The target is a DUF6894 domain-containing protein, shown here as what may be a single domain of it: MPRYHFHFREGGRTTKDLEGTELADEEEAVREAMFAAKEMIAHALLRGEPVPRGAEFDVTDSEGRHLYSFQFSFAADYSIAVL

The starting binder is a nanobody, numbered sequentially from its first residue: QVQLVESGGGLVQTGGSLRLSCAASGRTSSIYAMGWFRQAPGKEREFVSSIILSDGSLFYANSVKGRFTISRDNAKNTVYLQMNSLKAEDTAVYYCAALVDRYSSPITPSKYDYWGQGTQVTVSS

Predicted structure:
Amino acid sequence: MPRYHFHFREGGRTTKDLEGTELADEEEAVREAMFAAKEMIAHALLRGEPVPRGAEFDVTDSEGRHLYSFQFSFAADYSIAVL
Amino acid sequence: QVQLVESGGGLVQTGGSLRLSCAASGRTSSIYAMGWFRQAPGKEREFVSSIILSDGSLFYANSVKGRFTISRDNAKNTVYLQMNSLKAEDTAVYYCAALVDRYSSPITPSKYDYWGQGTQVTVSS
């Protein structure tokens, strides 16, 4: 199975995903990135912390080729639906 | 039924800018995401950018990141693609598309349900 890496960026800082995740295809990688973003937002809300803003995943394949970026946002009226 | 109308294409020199617009009409409340795709002659349709209408999350192909910006009109189902620093390789027909199924990938052309007619963008010396 292909391996995808989800490098996280926020506020000019990058946290590299060195391990990566084996996923069936690029479509599954998109769903994984979206799920990971929702988990981060839910976690921030539960801890009373600021929701990440200007945060993104930069998605690469196992050869390090950049495929796409996913910039996640969170409107205040959307925060309640996570509970 | 959703109808999509693109506008704003044209001829521009390398390094120039264009702004594309896509107005959605009809059953627009069913739309989960709107996206831009492009097709150059003899090539397959490729993903450019998309936006999830409910939360404003954005996707960009690596080839356009930092140069193109997708945005929406908060009051209407209209999306824009601001294209800056245009290169010859950006020459293509640009299509607006709408995705209804919230479980489908917003970067995958075959998942999109409704398509506009396309607008030509030509970048020349």

Everything said here about structure and binding comes from a structural model, so the effects are likely, but none has been verified by experiment.

## p.Tyr103His + p.Pro106Tyr

Both mutations fall in CDR3 of the starting nanobody, the first incumbent. Tyr103 makes only slight contact with the target's Arg31, while Pro106 rests against Val30 and Met34 on a target helix. It is the p.Tyr103His + p.Pro106Tyr variant whose binding to the target is assessed here, and that binding is predicted to be far weaker than that of the incumbent, which stays in place. The model gives no trustworthy arrangement for the variant, so its new contacts cannot be read. Tyrosine is much bulkier than proline and may not fit against the helix, but the pair leaves the blame unassigned.

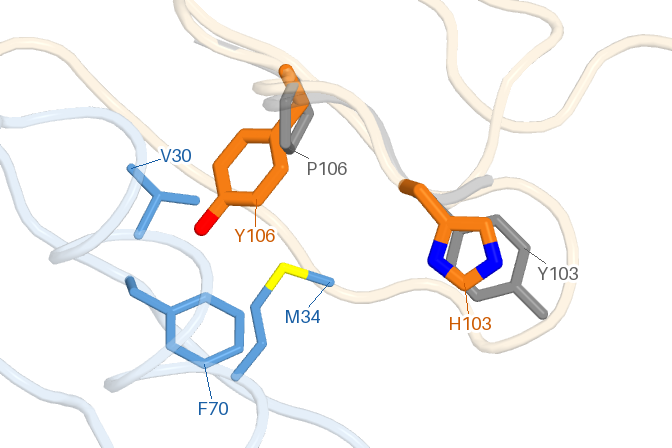
Close-up of p.Tyr103His + p.Pro106Tyr laid onto the earlier design's pose, with the old side chains gray, the new ones orange and the target's Val30, Met34 and Phe70 blue. Only one of the repeated predictions is pictured each time, with dashes for its possible hydrogen bonds; only those that persist from model to model count as bonds in the text.

## p.Leu58Pro + p.Tyr103Phe

Leu58, in CDR2, shares a backbone-to-backbone hydrogen bond with Gln71 on a target strand. Tyr103 again has its marginal contact with Arg31. The binder bearing p.Leu58Pro + p.Tyr103Phe is predicted to stick to the target far worse than the incumbent, which is retained. Once more the model settles on no reliable pose. Proline's restricted backbone is poorly suited to strand-like pairing, which may contribute, although the change at 103 is not separated from it.

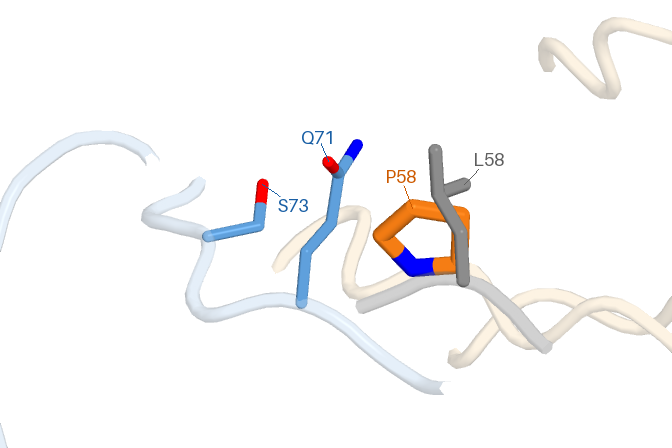
Close-up of p.Leu58Pro, with the target's Gln71 and Ser73.

## p.Tyr32Phe + p.Leu58Val

Tyr32, in CDR1, grazes the target's Met34, and Leu58 holds its backbone hydrogen bond with Gln71. Scoring p.Tyr32Phe + p.Leu58Val suggests better predicted binding to the target, and this variant becomes the incumbent. Val58 keeps the backbone bond and now also lies against Gln71. Phe32 has no lasting contact. Elsewhere, the backbone of Tyr103 gains a hydrogen bond to Arg31, while Asn62 loses its backbone bond with Leu67. A branched valine may suit the strand-like pairing, but the two mutations cannot be credited separately.

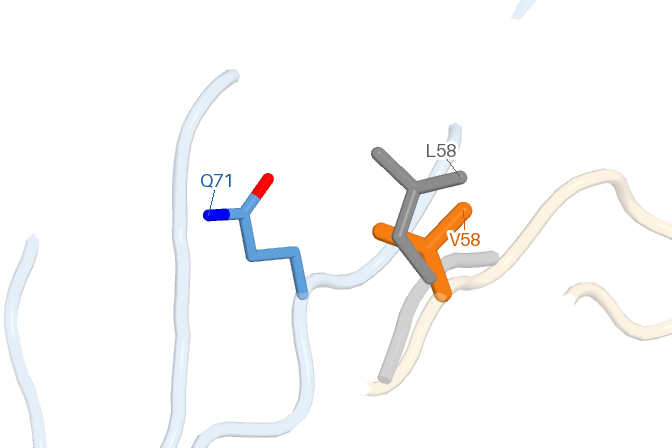
Close-up of p.Leu58Val beside the target's Gln71.

## p.Val58Asn

This mutation alters the new CDR2 valine alone, which both bonds to Gln71 through its backbone and packs against it. It is the p.Val58Asn variant whose binding to the target is assessed here, and that binding is predicted to be weaker than that of the incumbent, so Val58 stays. Asn58 retains the backbone bond but loses the side-chain packing. The likely reason is that a polar side chain gives up the nonpolar contact valine provides.

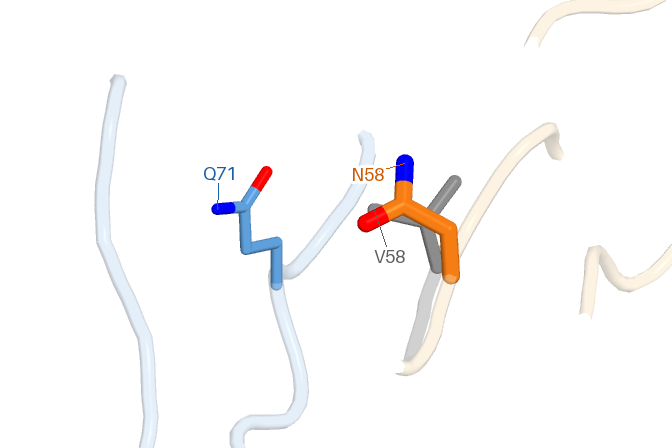
Close-up of p.Val58Asn beside the target's Gln71.

## p.Gly56Tyr

Gly56 sits in CDR2, near the edge of the contact, and just reaches Ser73 in a target loop. The binder bearing p.Gly56Tyr is predicted to stick to the target about as well as the incumbent, and it is not carried forward. The large aromatic ring finds no stable partner on the target, and Tyr103 loses its backbone hydrogen bond to Arg31. Size alone apparently brings nothing here.

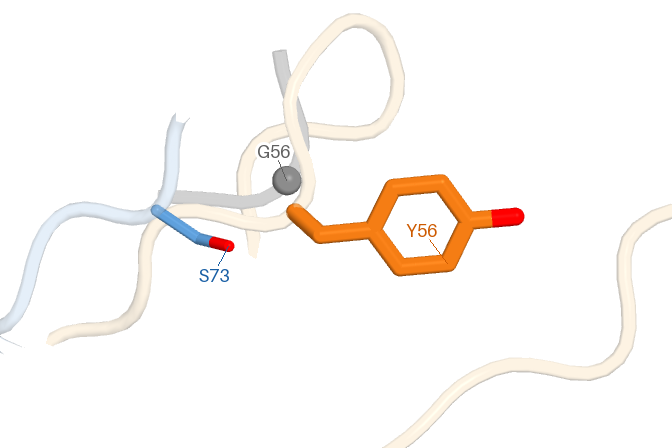
Close-up of p.Gly56Tyr, with the target's Ser73.

## p.Ser105Gly

Ser105, in CDR3, packs against Glu27 on the target helix. The mutation removes its side chain. Scoring p.Ser105Gly suggests far poorer predicted binding to the target, and the incumbent is unchanged. No dependable pose emerges, so there are no new contacts to compare. Glycine offers neither serine's small contact surface nor its hydroxyl, and it makes the loop more flexible; either could matter.

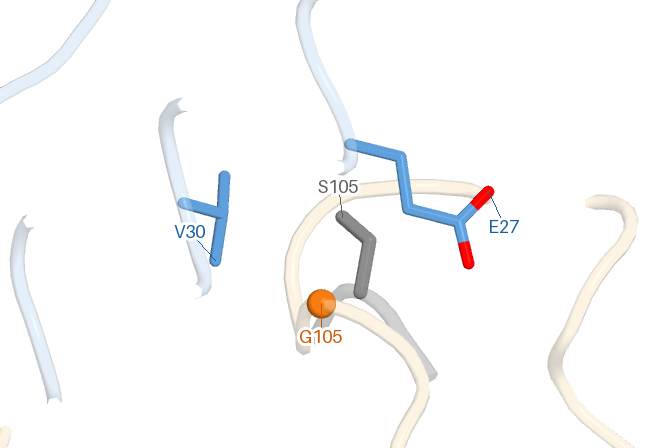
Close-up of p.Ser105Gly laid onto the earlier design's pose, with the target's Glu27 and Val30.

## p.Val58Ile + p.Phe59Tyr

Two neighbors in CDR2 change. Val58 bonds to and packs on Gln71, and Phe59 reaches into a nonpolar patch formed by the target's Val30, Met34, Tyr68 and Phe70. It is the p.Val58Ile + p.Phe59Tyr variant whose binding to the target is assessed here, and that binding is predicted to be far weaker than that of the incumbent, which holds. The model cannot place the variant with confidence. Tyrosine would bring a polar hydroxyl to a greasy patch, a plausible cost, but isoleucine's extra bulk cannot be excluded.

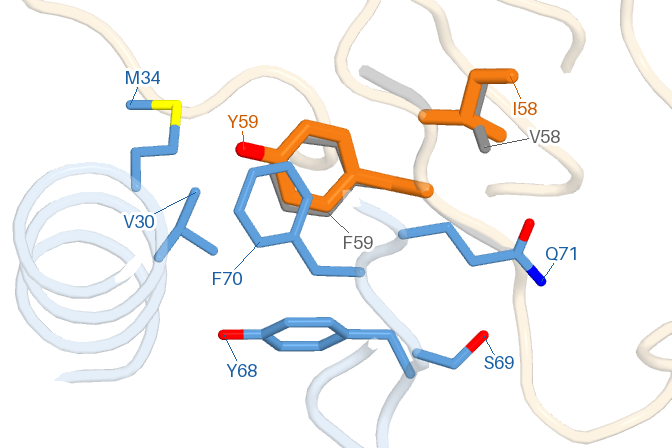
Close-up of p.Val58Ile + p.Phe59Tyr laid onto the earlier design's pose, with the target's Val30, Met34, Tyr68, Ser69, Phe70 and Gln71.

## p.Ser57Asp + p.Phe59Val

Ser57, in CDR2, packs on Phe70, and its side chain hydrogen-bonds to the backbone of Ser73. Phe59 still fills the patch around Val30, Met34, Tyr68 and Phe70. The binder bearing p.Ser57Asp + p.Phe59Val is predicted to stick to the target better than the incumbent, and it takes over that role. Asp57 forms a salt bridge with the target's Lys38, adds contact with Phe72 and keeps its earlier partners. Val59 retains only Tyr68 and Phe70. Around them, Phe32 now packs on Met34, binder Phe47 on Tyr68, and Asp55 also pairs with Lys38, while Lys111 loses its salt bridge with Glu27. Negative charge near Lys38 is the likely gain, though the two mutations arrive together.

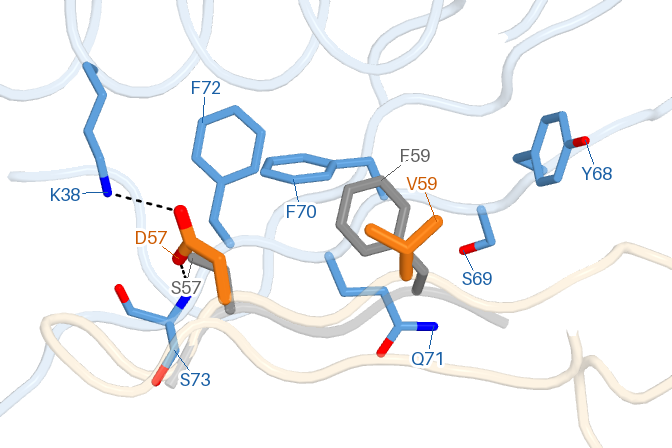
Close-up of p.Ser57Asp + p.Phe59Val, with the target's Lys38, Tyr68, Ser69, Phe70, Gln71, Phe72 and Ser73.

## p.Ser105Asp

In the current incumbent, the side chain of Ser105 hydrogen-bonds to the backbone of Glu27 and packs against Glu27 and Arg31. Scoring p.Ser105Asp suggests far poorer predicted binding to the target, so Ser105 remains. The variant yields no pose worth interpreting. An acidic side chain this close to Glu27 would probably meet like charge, and the nearby Arg31 does not appear to compensate.

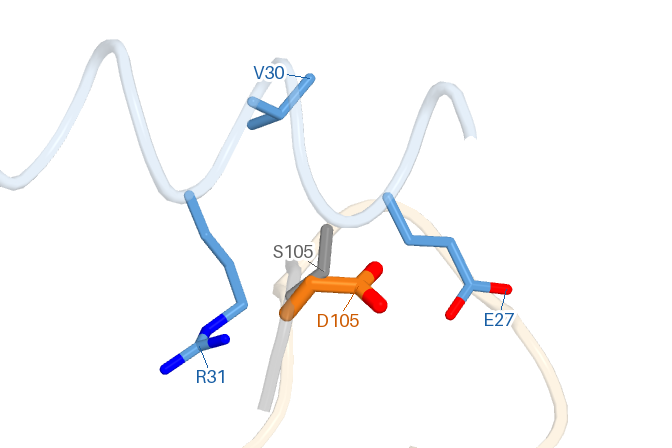
Close-up of p.Ser105Asp laid onto the earlier design's pose, with the target's Glu27, Val30 and Arg31.

## p.Asp55Asn + p.Pro106Arg

Asp55, in CDR2, makes a salt bridge with Lys38 and packs on Tyr78. Pro106, in CDR3, lies against Val30 and Met34. It is the p.Asp55Asn + p.Pro106Arg variant whose binding to the target is assessed here, and that binding is predicted to be far weaker than that of the incumbent, which is kept. Its pose is too uncertain to reveal any replacement contacts. The pair removes a charge facing Lys38 and puts a charged side chain at a nonpolar site; either might hurt, and this variant cannot say which does.

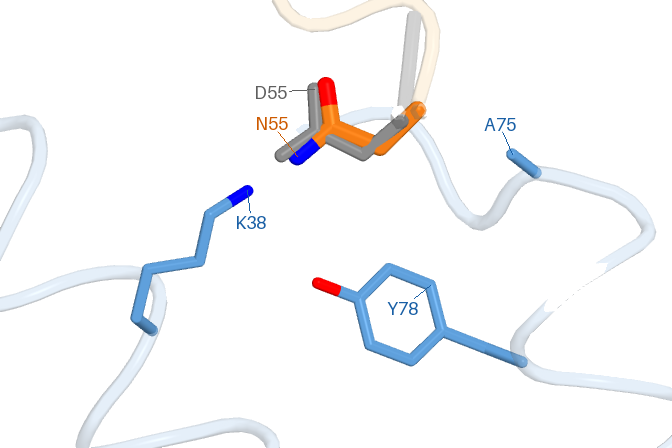
Close-up of p.Asp55Asn laid onto the earlier design's pose, with the target's Lys38, Ala75 and Tyr78.

## p.Tyr103Asp + p.Pro106Arg

Both mutations are in CDR3: Tyr103 has a fleeting contact with Arg31, and Pro106 packs on Val30 and Met34. The binder bearing p.Tyr103Asp + p.Pro106Arg is predicted to stick to the target far worse than the incumbent, which stays. Again no credible pose results. An aspartate near Arg31 might look favorable on charge alone, but any such benefit does not rescue the pair. Arginine's charge beside Val30 and Met34 is a reasonable suspect, not a proven one.

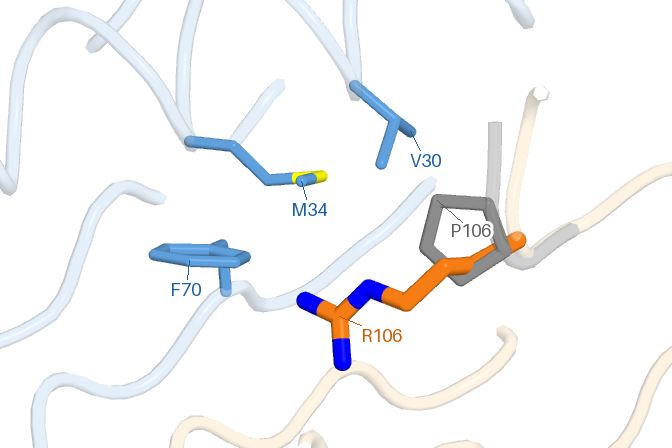
Close-up of p.Pro106Arg laid onto the earlier design's pose, with the target's Val30, Met34 and Phe70.

## p.Tyr103Thr

Here position 103 changes by itself, and the tyrosine being replaced has only its light touch on Arg31. Scoring p.Tyr103Thr suggests better predicted binding to the target, and the variant becomes the incumbent. The backbone of Thr103 hydrogen-bonds to Arg31, while Val59 loses its packing on Phe70. The smaller side chain may let the loop sit closer to Arg31, since the bond comes from the backbone and not from threonine's hydroxyl.

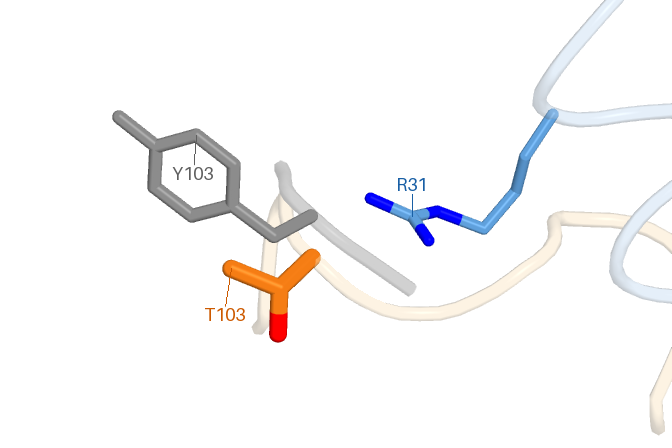
Close-up of p.Tyr103Thr beside the target's Arg31.

## p.Val59Phe + p.Ser105Tyr

Val59, in CDR2, packs on Tyr68. Ser105, in CDR3, bonds to the backbone of Glu27 and packs on Glu27 and Arg31. It is the p.Val59Phe + p.Ser105Tyr variant whose binding to the target is assessed here, and that binding is predicted to be far weaker than that of the incumbent, which remains. The binder adopts a different pose. Phe59 now meets Gln71 and Phe74; Tyr105 packs on Val30, Phe70 and Phe74, and its side chain hydrogen-bonds to the backbones of Ser69 and Gln71. Two bulky aromatics probably do not fit the original arrangement, though their effects are not separated.

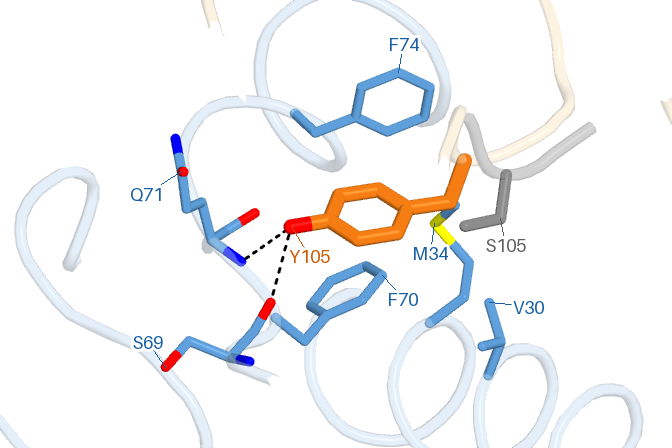
Close-up of p.Ser105Tyr with the old binder laid onto the new pose, showing the target's Val30, Met34, Ser69, Phe70, Gln71 and Phe74.

## p.Ile107Val

Ile107, in CDR3, packs against Glu26, Glu27 and Val30 on the target helix and Tyr68 on a strand. The binder bearing p.Ile107Val is predicted to stick to the target far worse than the incumbent, so the isoleucine is kept. Val107 loses only Glu26, and Val59 regains Phe70. Valine's smaller side chain probably fills the site less well, but these modest contact changes do not fully explain so large a drop.

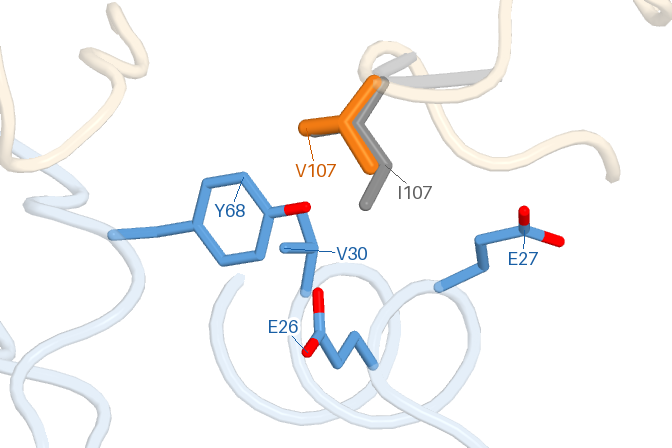
Close-up of p.Ile107Val, with the target's Glu26, Glu27, Val30 and Tyr68.

## p.Ile52Val

Ile52, in CDR2, packs on Met34. Scoring p.Ile52Val suggests essentially unchanged predicted binding to the target, and the incumbent is left as it is. Val52 only skims Met34. Both side chains are nonpolar, and the slightly smaller one seems to be tolerated here.

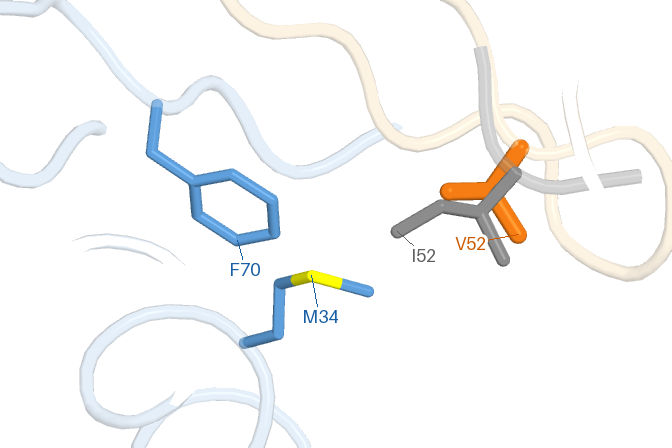
Close-up of p.Ile52Val, with the target's Met34 and Phe70.

## p.Gly56Arg

The mutation returns to Gly56 in CDR2, which has just a faint contact with Ser73. It is the p.Gly56Arg variant whose binding to the target is assessed here, and that binding is predicted to be stronger than that of the incumbent, whose place it takes. Yet Arg56 holds no steady contact with the target, and the listed contacts do not explain the gain.

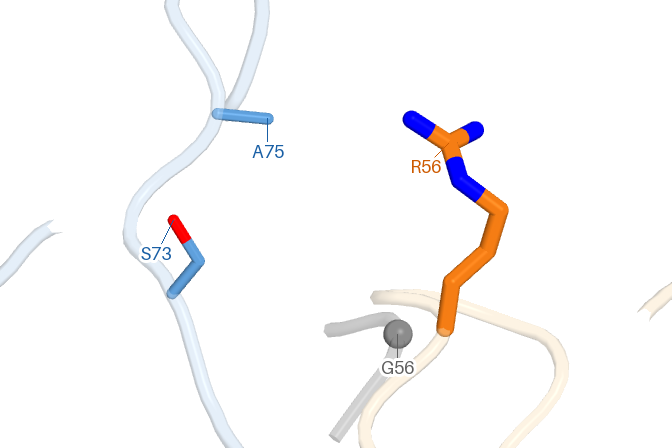
Close-up of p.Gly56Arg, with the target's Ser73 and Ala75.

## p.Phe32Leu

Phe32, in CDR1, packs on Met34. The binder bearing p.Phe32Leu is predicted to stick to the target worse than the incumbent, which keeps its phenylalanine. Leu32 has no lasting target contact. In CDR3, Ser105 loses its hydrogen bond to the backbone of Glu27, and Thr108 loses both its hydrogen bond to Glu27 and its packing there. Leucine lacks the broad aromatic face that probably helps at Met34.

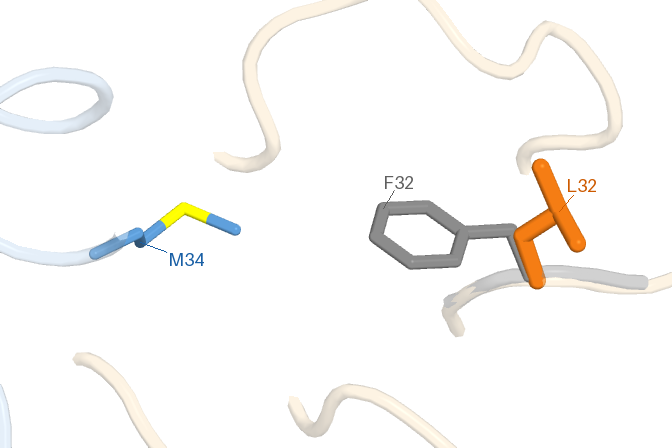
Close-up of p.Phe32Leu beside the target's Met34.

## p.Asp57Asn

Asp57, in CDR2, packs on Phe70 and Phe72 in the incumbent; the salt bridge to Lys38 now belongs to Asp55. Scoring p.Asp57Asn suggests poorer predicted binding to the target, so Asp57 stays. Asn57 keeps Phe70, loses Phe72 and gains a side-chain hydrogen bond to the backbone of Ser73, while Pro106 loses Met34. Removing a negative charge from the neighborhood of Lys38 probably costs more than the new bond returns.

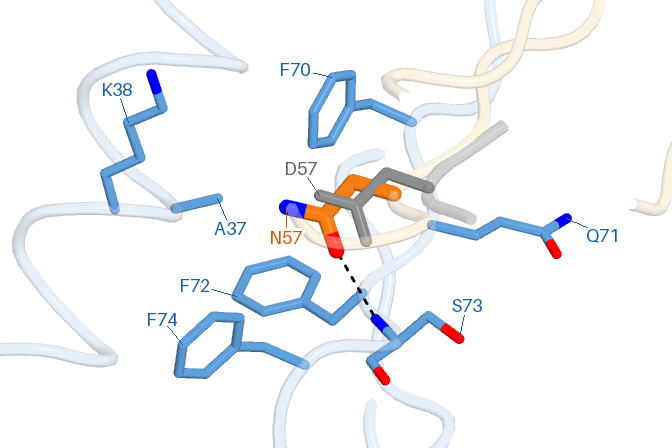
Close-up of p.Asp57Asn, with the target's Ala37, Lys38, Phe70, Gln71, Phe72, Ser73 and Phe74.

## p.Thr108Arg

Thr108, in CDR3, hydrogen-bonds to Glu27 and packs on it. It is the p.Thr108Arg variant whose binding to the target is assessed here, and that binding is predicted to be weaker than that of the incumbent, which is unchanged. Arg108 still packs on Glu27 and exchanges the hydrogen bond for a salt bridge. Opposite charges should attract, so the contacts alone do not account for the loss; holding a long, flexible side chain in place may carry a cost.

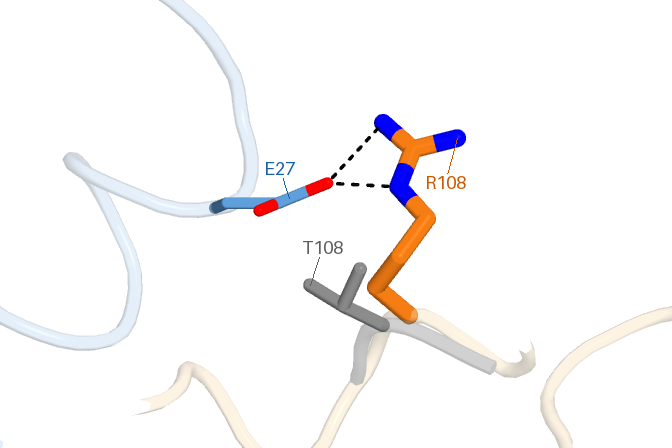
Close-up of p.Thr108Arg beside the target's Glu27.

## The final design

The last incumbent is the best design overall, carrying p.Tyr32Phe, p.Gly56Arg, p.Ser57Asp, p.Leu58Val, p.Phe59Val and p.Tyr103Thr. It is predicted to bind far better than the starting nanobody, with a confidently modelled interface: QVQLVESGGGLVQTGGSLRLSCAASGRTSSIFAMGWFRQAPGKEREFVSSIILSDRDVVYANSVKGRFTISRDNAKNTVYLQMNSLKAEDTAVYYCAALVDRTSSPITPSKYDYWGQGTQVTVSS

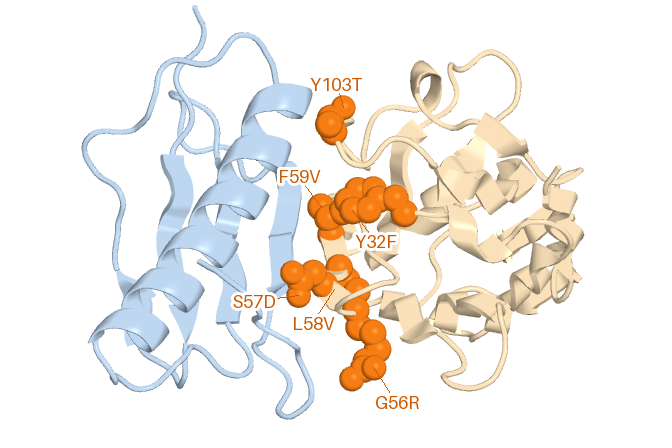
The whole final complex, with the target pale blue, the binder pale orange and the side chains that differ from the start shown as orange spheres.

## What this target wants from a binder

The predictions favor a binder that meets both the target's helix and its neighboring strand. On the helix side, CDR3 carries much of the contact. Position 105 wants a small polar serine: glycine and aspartate each fare far worse alone. Position 107 wants isoleucine's full nonpolar bulk, and 108 prefers threonine to arginine. Proline at 106 suits Val30 and Met34; tyrosine and arginine appear only in failing pairs, so the case against them is suggestive. At 103, threonine is favored over tyrosine. Phenylalanine at 32 is preferred to leucine against Met34, while position 52 accepts isoleucine or valine.

Along the strand, valine at 58 combines backbone pairing with packing on Gln71, and asparagine there is weaker. Proline and isoleucine at 58 are doubtful, having been tried only in pairs. A compact valine at 59 works beside Asp57, though its own contribution is never isolated. Acidic side chains suit the area around Lys38: Asp57 outperforms asparagine, while the case for Asp55 rests on its salt bridge and one paired variant. Arginine at 56 helps for reasons the contacts do not show, whereas tyrosine there is neutral. Tyr60, Asn62 and Lys65 also hold the strand side, Lys65 through a salt bridge with Glu56, but they are never varied.

What to avoid, on these predictions, is added acid beside Glu27, lost nonpolar bulk at 107, and polar replacements where the binder packs on the strand. Large side chains in the tight CDR3 contacts also look risky, though much of that evidence comes from paired mutations.